# An antibody Fv against a DUF4287 protein

The binder covers a mostly helical surface on a DUF4287 domain-containing protein from Bacteroidota. The site joins the N-terminal region to a later stretch rich in histidine and glycine, with several lysines and small hydrophobic residues alongside.

Target sequence: MNKINLTAYYATIKKKTGKTPGDFKTLAITKGYFENGILKPTIKAAEVIAWLKADFGLGHGHSLAIYHSLKEDVGQA

Starting Fv: VH: EVQLQQSGVELVRAGSSVKMSCKASGYTITSYPMNWVKQRPGQGLEWIGYNYPSIELIAYNEKFKGKTTLTVDKSSSTAYMQLRSLTSEDSAVYFCARNASFSLLDGIGYWGQGTTLTVSS VL: DIQMTQIPSSLSASLGDRVSISCRASQDIDGGLNWYQQKPDGTIKLLIYFASNLYSGVPSRFSGSGSGTDYSLTISNLEQEDIATYFCQQSYDVPLTFGGGTKLEIK

The predicted pose of the binder on its target:
């Protein structure tokens, strides 16, 4: 899998918002998206993407990259 | 090897619906976004949307949202696109196409051969 | 929507030439730009992803460059098999959008 291209998304996200994937995980925990250290099964990708677009102005691909980071280590399955 | 085999030529009447198929082999169809792309004769490419089943995400171009329905049947490894309320503007070649990876930056790496749709009045 | 303006719309060149195709986005797309080749029979292949990365199996005479809003595809040492229409496409945001295409002919 192309972990380098997710890194490019994360670099743009940091430039635009000042935040890392870890920062978004903390925000998602505060928002109630997590239970027992994992993203709740009831929280779907579309909801996370909508949240990130609304609150941080992130584009679809960037929001999807953050979603993957919340679901666990993307590309390592 | 990854292959996408699309259904054959469709000739349909205006006002009806059509459902096109895209049979995937060489990978698990639910693991990557499956895009659909429209190309009218002598014109460019227009993205319709994608279905990414493993994360339950379907993204549509708003232009097509009321026009199309994207589905995937995992048991048959087949993606489908239904177009409804057909008009002559829907006459085009339609491609199914899988992303090279789950990252949209890696491009659309595998393309079907296209299905030609002709809508008659 | 992010508009992709592709220039020229058609191009005529000789075997062995070096040609370049320009693609401009209506906003910064931060390198999220891909290039595709559509052969006369209609088949489509990915050439370049993320502005400058050569896709597997693509000849090294193809290269991509650019950043921000301005990108280009270059074909060095033009060959007969390069007769095709070329499209750029941005992956920065949905809807994913394509340039209008460049039809390449060999004179």
């Amino acid at each position: 899998m192309n972990k380098i291209n997710l890194t490019a998304y994360y670099a743009t996200i940091k430039k635009k918002t000042g935040k890392t994937p870890g920062d978004f995980k903390t925000l998602a925990i505060t928002k109630g998206y997590f239970e027992n250290g994992i993203l709740k099964p009831t929280i779907k990708a579309a909801e996370v993407i909508a949240w990130l677009k609304a609150d941080f102005g992130l584009g679809h691909g960037h929001s999807l990259a953050i979603y993957h980071s919340l679901k666990e280590d993307v590309g390592q399955a | 090897e990854v292959q996408l085999q699309q259904s054959g030529v469709e000739l349909v009447r205006a006002g009806s619906s059509v459902k096109m198929s895209c049979k995937a082999s060489g990978y698990t169809i639910t693991s990557y976004p499956m895009n659909w792309v429209k190309q009218r004769p002598g014109q460019g490419l227009e993205w319709i949307g994608y279905n990414y089943p493993s994360i339950e995400l379907i993204a549509y171009n708003e232009k097509f949202k009321g026009k199309t329905t994207l589905t995937v049947d995992k048991s048959s490894s087949t993606a489908y696109m239904q177009l409804r309320s057909l008009t002559s503007e829907d006459s085009a070649v339609y491609f199914c196409a899988r992303n090279a990876s789950f990252s949209l930056l890696d491009g659309i790496g595998y393309w079907g051969q296209g299905t030609t749709l002709t809508v008659s009045s | 929507d992010i508009q992709m303006t592709q220039i020229p719309s058609s191009l005529s060149a000789s075997l062995g030439d070096r040609v370049s195709i320009s693609c401009r986005a209506s906003q910064d797309i931060d390198g999220g730009l891909n290039w595709y080749q559509q052969k006369p029979d209609g088949t489509i292949k990915l050439l370049i992803y993320f502005a400058s990365n050569l896709y597997s199996g693509v000849p090294s005479r193809f290269s991509g460059s650019g950043s921000g809003t301005d990108y280009s595809l270059t074909i060095s040492n033009l060959e007969q098999e390069d007769i095709a229409t070329y499209f750029c496409q941005q992956s920065y945001d949905v809807p994913l959008t394509f340039g209008g295409g460049t039809k390449l002919e060999i004179k």

All structures and binding effects described here are computed predictions, not measurements. Binder residues carry H: for the heavy chain or L: for the light, target residues have no prefix, and numbering runs sequentially along each chain. Each candidate is made from, and compared with, the best design so far, called the template.

## The heavy-chain loops and CDR-L3

What happens when H:Ile55Ser/H:Phe102Ala/L:Asp93Ser shortens side chains in CDR-H2, CDR-H3 and CDR-L3? The combination is predicted to destabilize the complex. H:Ser55 only grazes Ala45 and Tyr67, where isoleucine packs, and H:Ala102 keeps His68 but trades Leu6 for Ile4. L:Ser93 loses the hydrogen bond to the His60 backbone, and the binder shifts.

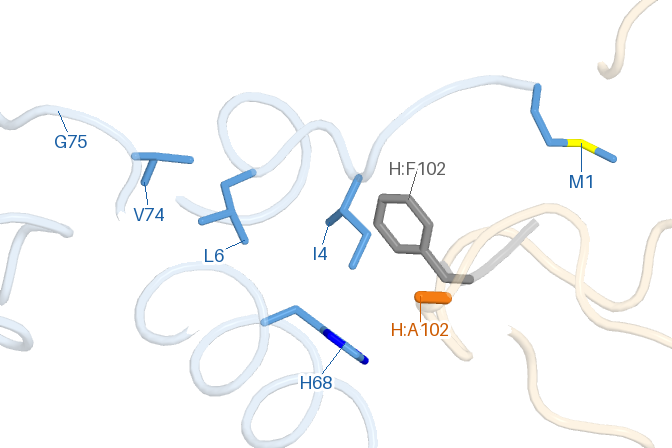
H:Phe102Ala, with the old side chain gray, the new one orange, and target residues including Ile4, Leu6 and His68 blue. Dashes in these pictures mark polar contacts in a single prediction; a bond that most other predictions lack is treated as absent in the text.

How does H:Ile55His fare on its own? It is predicted to destabilize the complex. Histidine keeps Tyr67 and reaches Lys71 but leaves Ala45, whose methyl group may prefer an aliphatic partner.

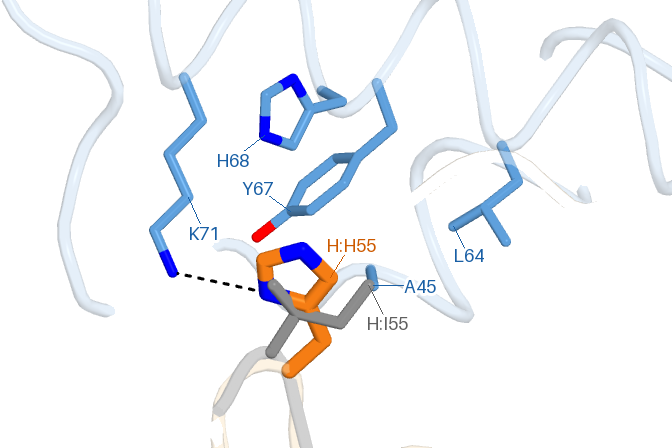
H:Ile55His beside Ala45, Tyr67 and Lys71.

What about a larger ring in CDR-H1, H:Tyr32Trp? Predicted stability is about the same, so the template stays. Tyrosine only brushes Met1, while tryptophan rests against Ile4: a new contact need not bring a benefit.

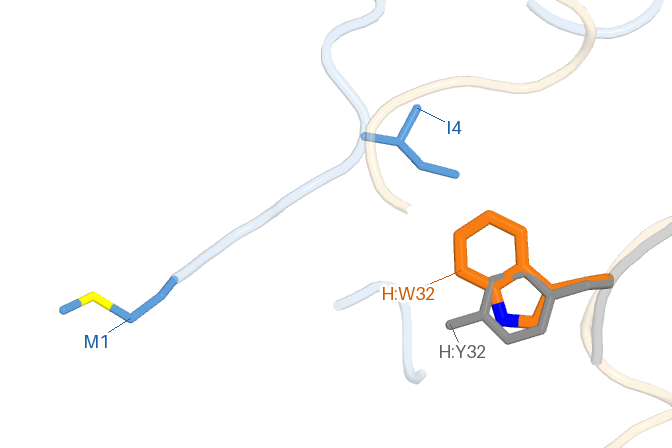
H:Tyr32Trp with Met1 and Ile4.

Suppose CDR-H2 and CDR-H3 change together, as H:Tyr50Leu/H:Ser101Met/H:Asp106His? Strong destabilization is predicted, with no reliable placement of the binder. In the template, H:Tyr50 hydrogen-bonds to His60 and H:Asp106 to Asn5, while H:Ser101 has no steady partner. Disrupting those bonds is a plausible cause.

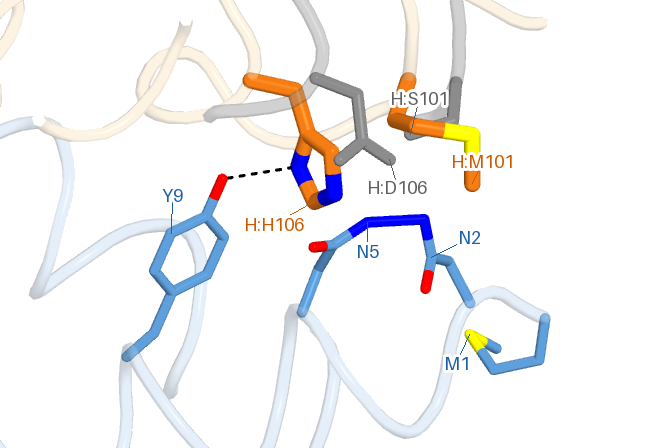
H:Asp106His and H:Ser101Met near Met1, Asn2, Asn5 and Tyr9.

What does a positive charge in CDR-H3, H:Leu104Arg, do? This substitution is predicted to destabilize the complex. Leucine lies loosely by Tyr9, His60, Gly61 and Leu64. Arginine packs against His60, but the binder shifts and H:Leu57 loses Ile49, suggesting that the long, charged chain fits awkwardly.

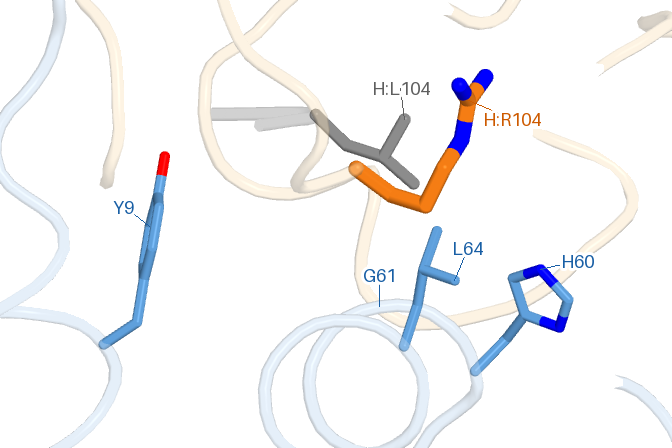
H:Leu104Arg among Tyr9, His60, Gly61 and Leu64.

And if both CDR3 loops change, through H:Phe102Pro/H:Leu105Phe/L:Val94Ala? This candidate is predicted to stabilize the complex and becomes the template. H:Pro102 keeps His68 and exchanges Leu6 for Asn2. H:Phe105 extends leucine's Tyr9 contact to Gly61 and His62, while L:Ala94 still meets His60. Nearby, H:Ser103 gains a hydrogen bond to Tyr9, and L:Tyr92 swaps its Lys16 bond for backbone pairing with His60. Proline may stiffen the loop while phenylalanine covers more surface, but neither effect is isolated.

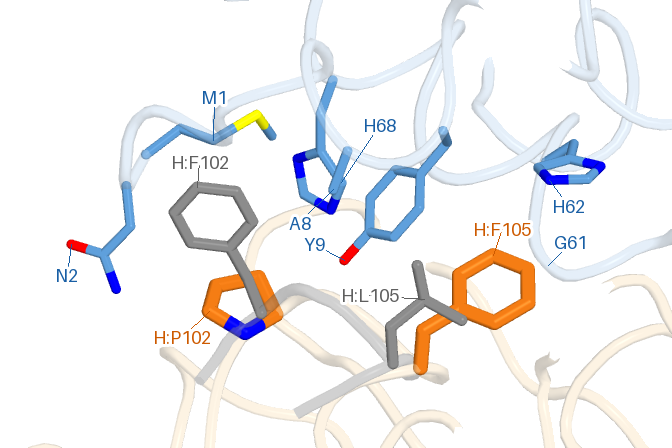
H:Phe102Pro and H:Leu105Phe with Asn2, Tyr9, Gly61, His62 and His68.

## Around His60 and Tyr9

How do amides in CDR-H1, CDR-H2 and CDR-L3 behave, as in H:Ser31Gln/H:Ala59Asn/L:Ala94Asn? They are predicted to destabilize the complex greatly. H:Gln31 loses a faint Asn2 contact, and H:Asn59, like alanine, hardly reaches His60. L:Asn94 adds a hydrogen bond to His60, yet L:Tyr92 loses its backbone bonds to His60 and Gly61, and L:Asp93 its salt bridge to Lys53. The losses probably outweigh the gain.

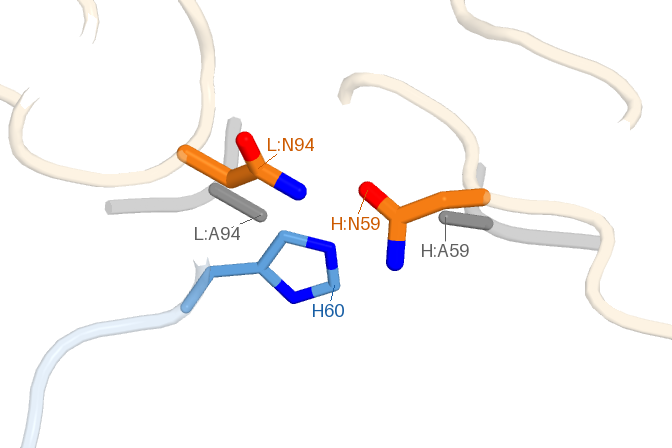
L:Ala94Asn and H:Ala59Asn beside His60.

What follows from H:Leu104Val/H:Asp106Arg/L:Ala94Pro, in the CDR3 loops? The prediction is a large destabilization. The shorter H:Val104 no longer packs against Leu64, while H:Arg106 still skims Tyr9 and L:Pro94 still meets His60. L:Tyr92 loses its Gly61 bond and His62 packing, possibly because proline constrains that loop.

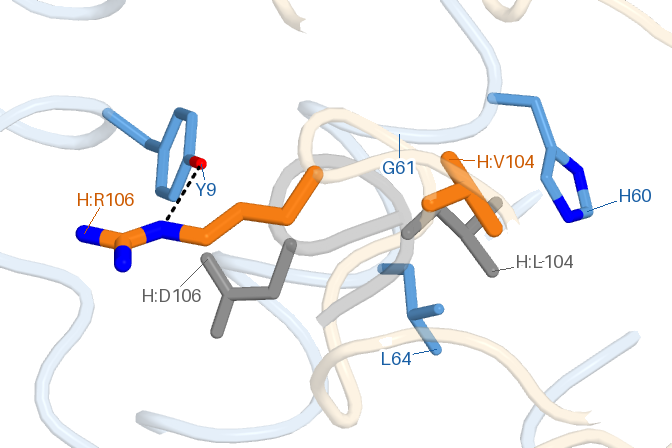
H:Leu104Val and H:Asp106Arg with Tyr9, His60, Gly61 and Leu64.

Where does H:Leu57Pro/H:Ser103Glu/L:Tyr92Asn lead, spanning CDR-H2 and both CDR3 loops? It is predicted to destabilize the complex severely, and its binding geometry is uncertain. It replaces the leucine lying on Ala45, Ala46 and Ile49, the serine bonded to Tyr9, and the ring against Lys16 and His62. Any of these could matter.

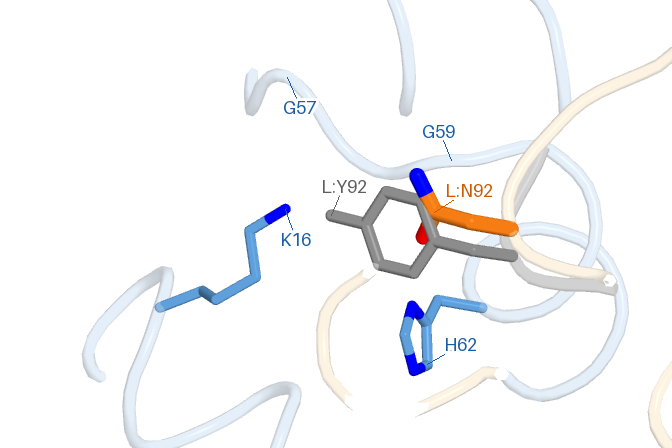
L:Tyr92Asn near Lys16, Gly59 and His62.

Does H:Asp106Ser alone make a difference in CDR-H3? Yes, it is predicted to destabilize the complex. Aspartate only skims Tyr9 and serine only skims Asn5, so the contacts do not explain this result.

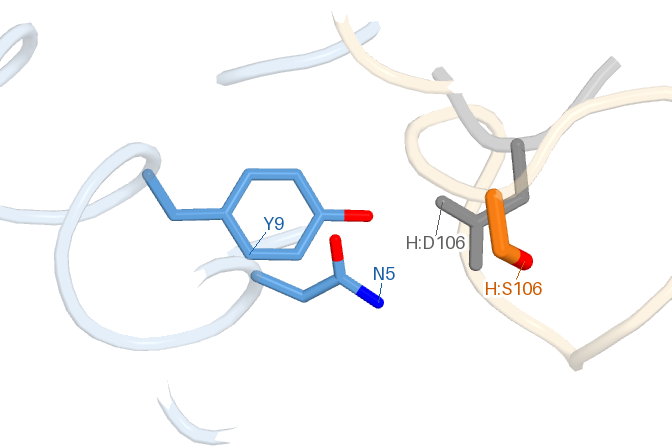
H:Asp106Ser with Asn5 and Tyr9.

What of an acid in CDR-H2, H:Tyr50Glu? A large destabilization is predicted. Both side chains hydrogen-bond to His60, but with glutamate, H:Tyr52 loses its bond to His68 and H:Ser103 its bond to Tyr9. Tyrosine's bulk or neutrality may therefore support the surrounding interface.

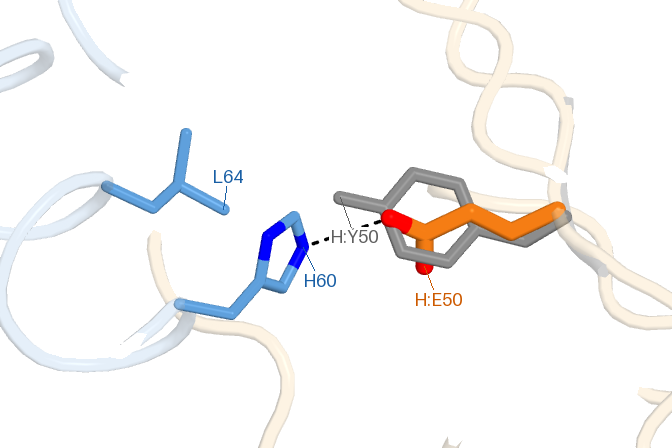
H:Tyr50Glu beside His60 and Leu64.

How does H:Leu57Val/L:Asp30Glu/L:Tyr92Asn, which brings in CDR-L1, compare? It is predicted to destabilize the complex sharply. L:Glu30 trades a Thr12 hydrogen bond for a Lys16 salt bridge. H:Val57, however, scarcely reaches leucine's hydrophobic patch, and L:Asn92 loses tyrosine's packing and backbone bonds. The ring may help hold that backbone in place.

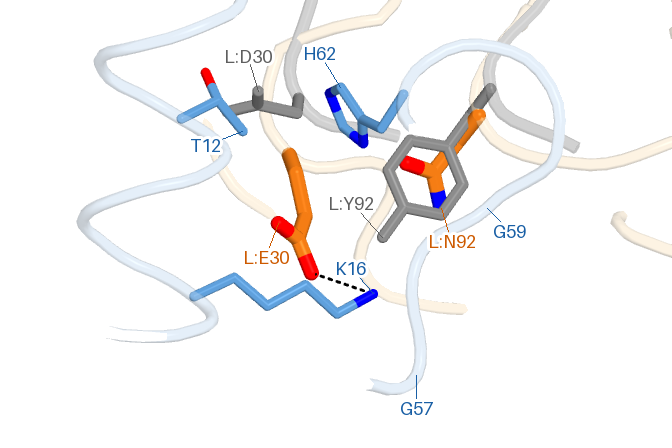
L:Tyr92Asn and L:Asp30Glu with Thr12, Lys16, Gly59 and His62.

What does an added hydroxyl in CDR-H3, H:Phe105Tyr, bring? It is predicted to destabilize the complex. Tyrosine stays on Tyr9 and gains hydrogen bonds with Tyr9 and His62, but stops packing against Gly61 and His62. L:Tyr92 also loses its backbone pairing, a cost the new polar contacts apparently cannot repay.

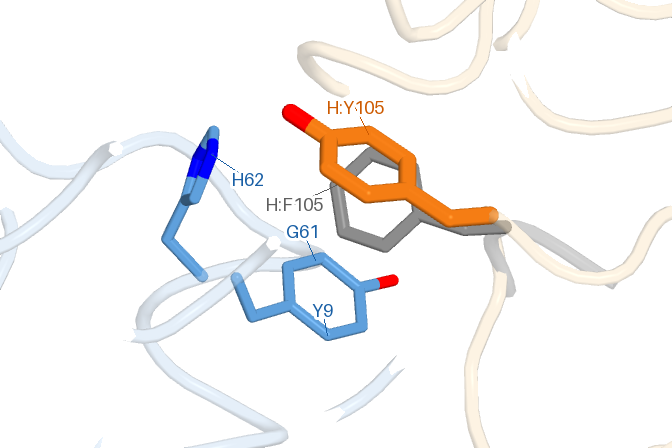
H:Phe105Tyr with Tyr9, Gly61 and His62.

And tyrosine elsewhere in that loop, H:Ser103Tyr? This substitution is predicted to stabilize the complex and joins the template. Serine touches Ile4 and bonds to Tyr9, whereas tyrosine lies against Met1, Leu6, Ala65 and His68 and bonds to Glu72. The ring probably helps by bridging the target's N-terminal region and a later helix. H:Pro102 also gains a backbone hydrogen bond to His68, while H:Phe105 leaves Gly61 and His62 and picks up Asn5.

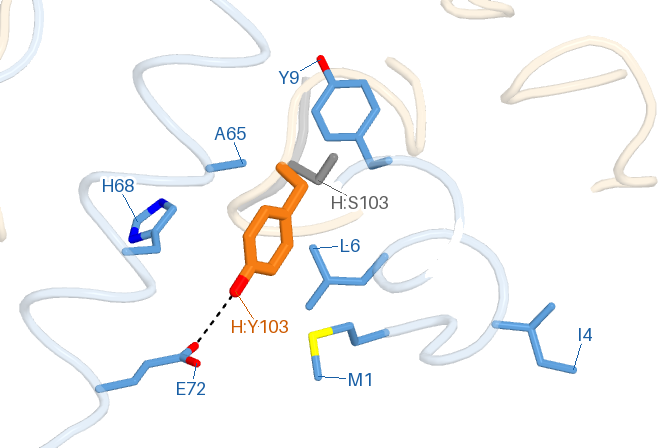
H:Ser103Tyr among Met1, Leu6, Ala65, His68 and Glu72.

## The lysine-bearing flanks and their neighbours

What results from H:Tyr50Leu/H:Glu56Trp/L:Tyr92His, in CDR-H2 and CDR-L3? This candidate is predicted to destabilize the complex heavily, leaving no dependable model of its contacts. Leucine cannot make tyrosine's hydrogen bond to His60, nor tryptophan glutamate's salt bridge to Lys44, and histidine may not reproduce the packing against Gly59 and His62.

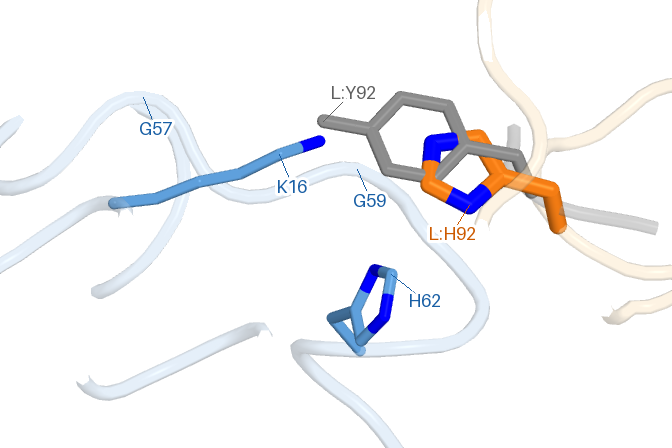
L:Tyr92His near Lys16, Gly59 and His62.

How about H:Phe105Ile/L:Asp30Glu/L:Ala94Val, across CDR-H3, CDR-L1 and CDR-L3? Predicted stability is essentially unchanged, and the template is kept. H:Ile105 retains Tyr9 but not Asn5 or Leu6, L:Glu30 retains His62 but not Thr12 or Lys16, and L:Val94 still meets His60. Either the lost contacts matter little or the substitutions offset one another.

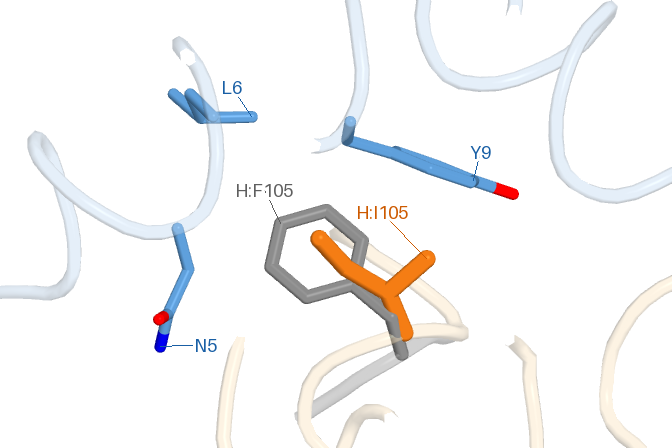
H:Phe105Ile with Asn5, Leu6 and Tyr9.

What if L:Asp30Leu makes that CDR-L1 position nonpolar? It is predicted to stabilize the complex and is carried forward. Aspartate touches Thr12 and His62 and forms a salt bridge with Lys16, whereas leucine simply packs against Lys16. L:Phe50 gains contact with Ala8, and L:Tyr92 a hydrogen bond to the Gly59 backbone. Lysine has a long hydrocarbon stem, which leucine may cover without the cost of stripping water from a carboxylate.

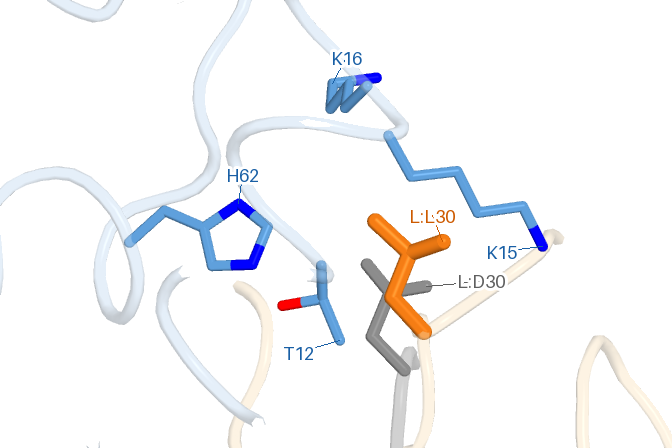
L:Asp30Leu beside Thr12, Lys15, Lys16 and His62.

What comes of H:Tyr52Thr/L:Tyr49Asp/L:Asp93Thr, in CDR-H2, the light framework and CDR-L3? Severe destabilization is predicted, and the binder cannot be placed with confidence. In the template, H:Tyr52 packs against and bonds to His68, and L:Asp93 engages Lys53, Gly59 and His60. Their replacement seems the likelier cause, since L:Tyr49 only brushes Asn5, though the new framework charge could contribute.

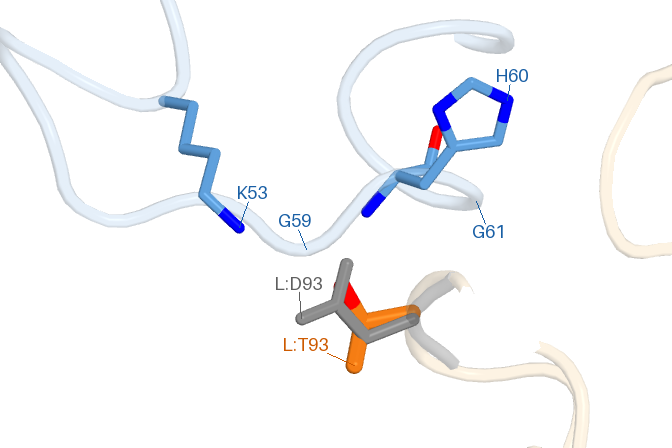
L:Asp93Thr, laid onto the template's pose, with Lys53, Gly59, His60 and Gly61.

## The whole interface

The best design carries H:Phe102Pro/H:Ser103Tyr/H:Leu105Phe/L:Asp30Leu/L:Val94Ala. It is predicted to stabilize the complex greatly relative to the start, and its interface is modelled with confidence.

Final Fv: VH: EVQLQQSGVELVRAGSSVKMSCKASGYTITSYPMNWVKQRPGQGLEWIGYNYPSIELIAYNEKFKGKTTLTVDKSSSTAYMQLRSLTSEDSAVYFCARNASPYLFDGIGYWGQGTTLTVSS VL: DIQMTQIPSSLSASLGDRVSISCRASQDILGGLNWYQQKPDGTIKLLIYFASNLYSGVPSRFSGSGSGTDYSLTISNLEQEDIATYFCQQSYDAPLTFGGGTKLEIK

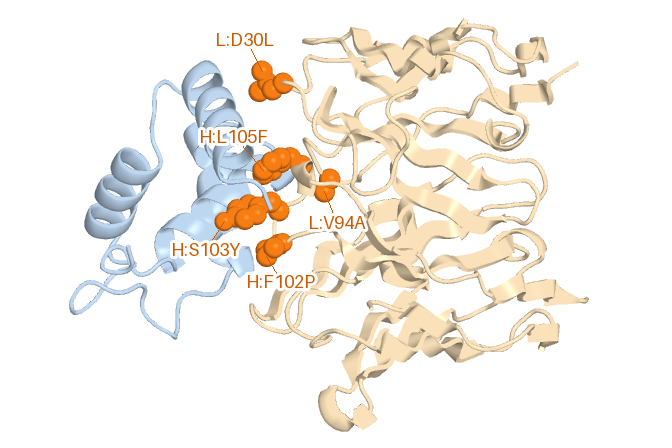
The final complex, with the target pale blue, the binder pale orange, and side chains that differ from the start as orange spheres.

So what does this target want? Around Gly59 to His62, the predictions favor H:Tyr50 bonded to His60, L:Tyr92 pairing with the target backbone, acidic L:Asp93 reaching Lys53, and a small nonpolar residue at L:94. In CDR-H2 they favor H:Tyr52 on His68, aliphatic H:Ile55 and H:Leu57 around Ala45, and acidic H:Glu56 by Lys44, although several of these preferences rest only on combined substitutions.

The clearest predicted gains come from tyrosine at H:103, spanning Leu6 and His68, and leucine at L:30, against Lys16. The favored CDR-H3 also has H:Pro102, hydrophobic residues at H:104 and H:105 facing Leu64 and Tyr9, and H:Asp106. The predictions argue against shortening the CDR-H2 aliphatics, placing glutamate at H:50 or arginine at H:104, and adding side-chain hydrogen bonds at the expense of L:Tyr92's backbone pairing.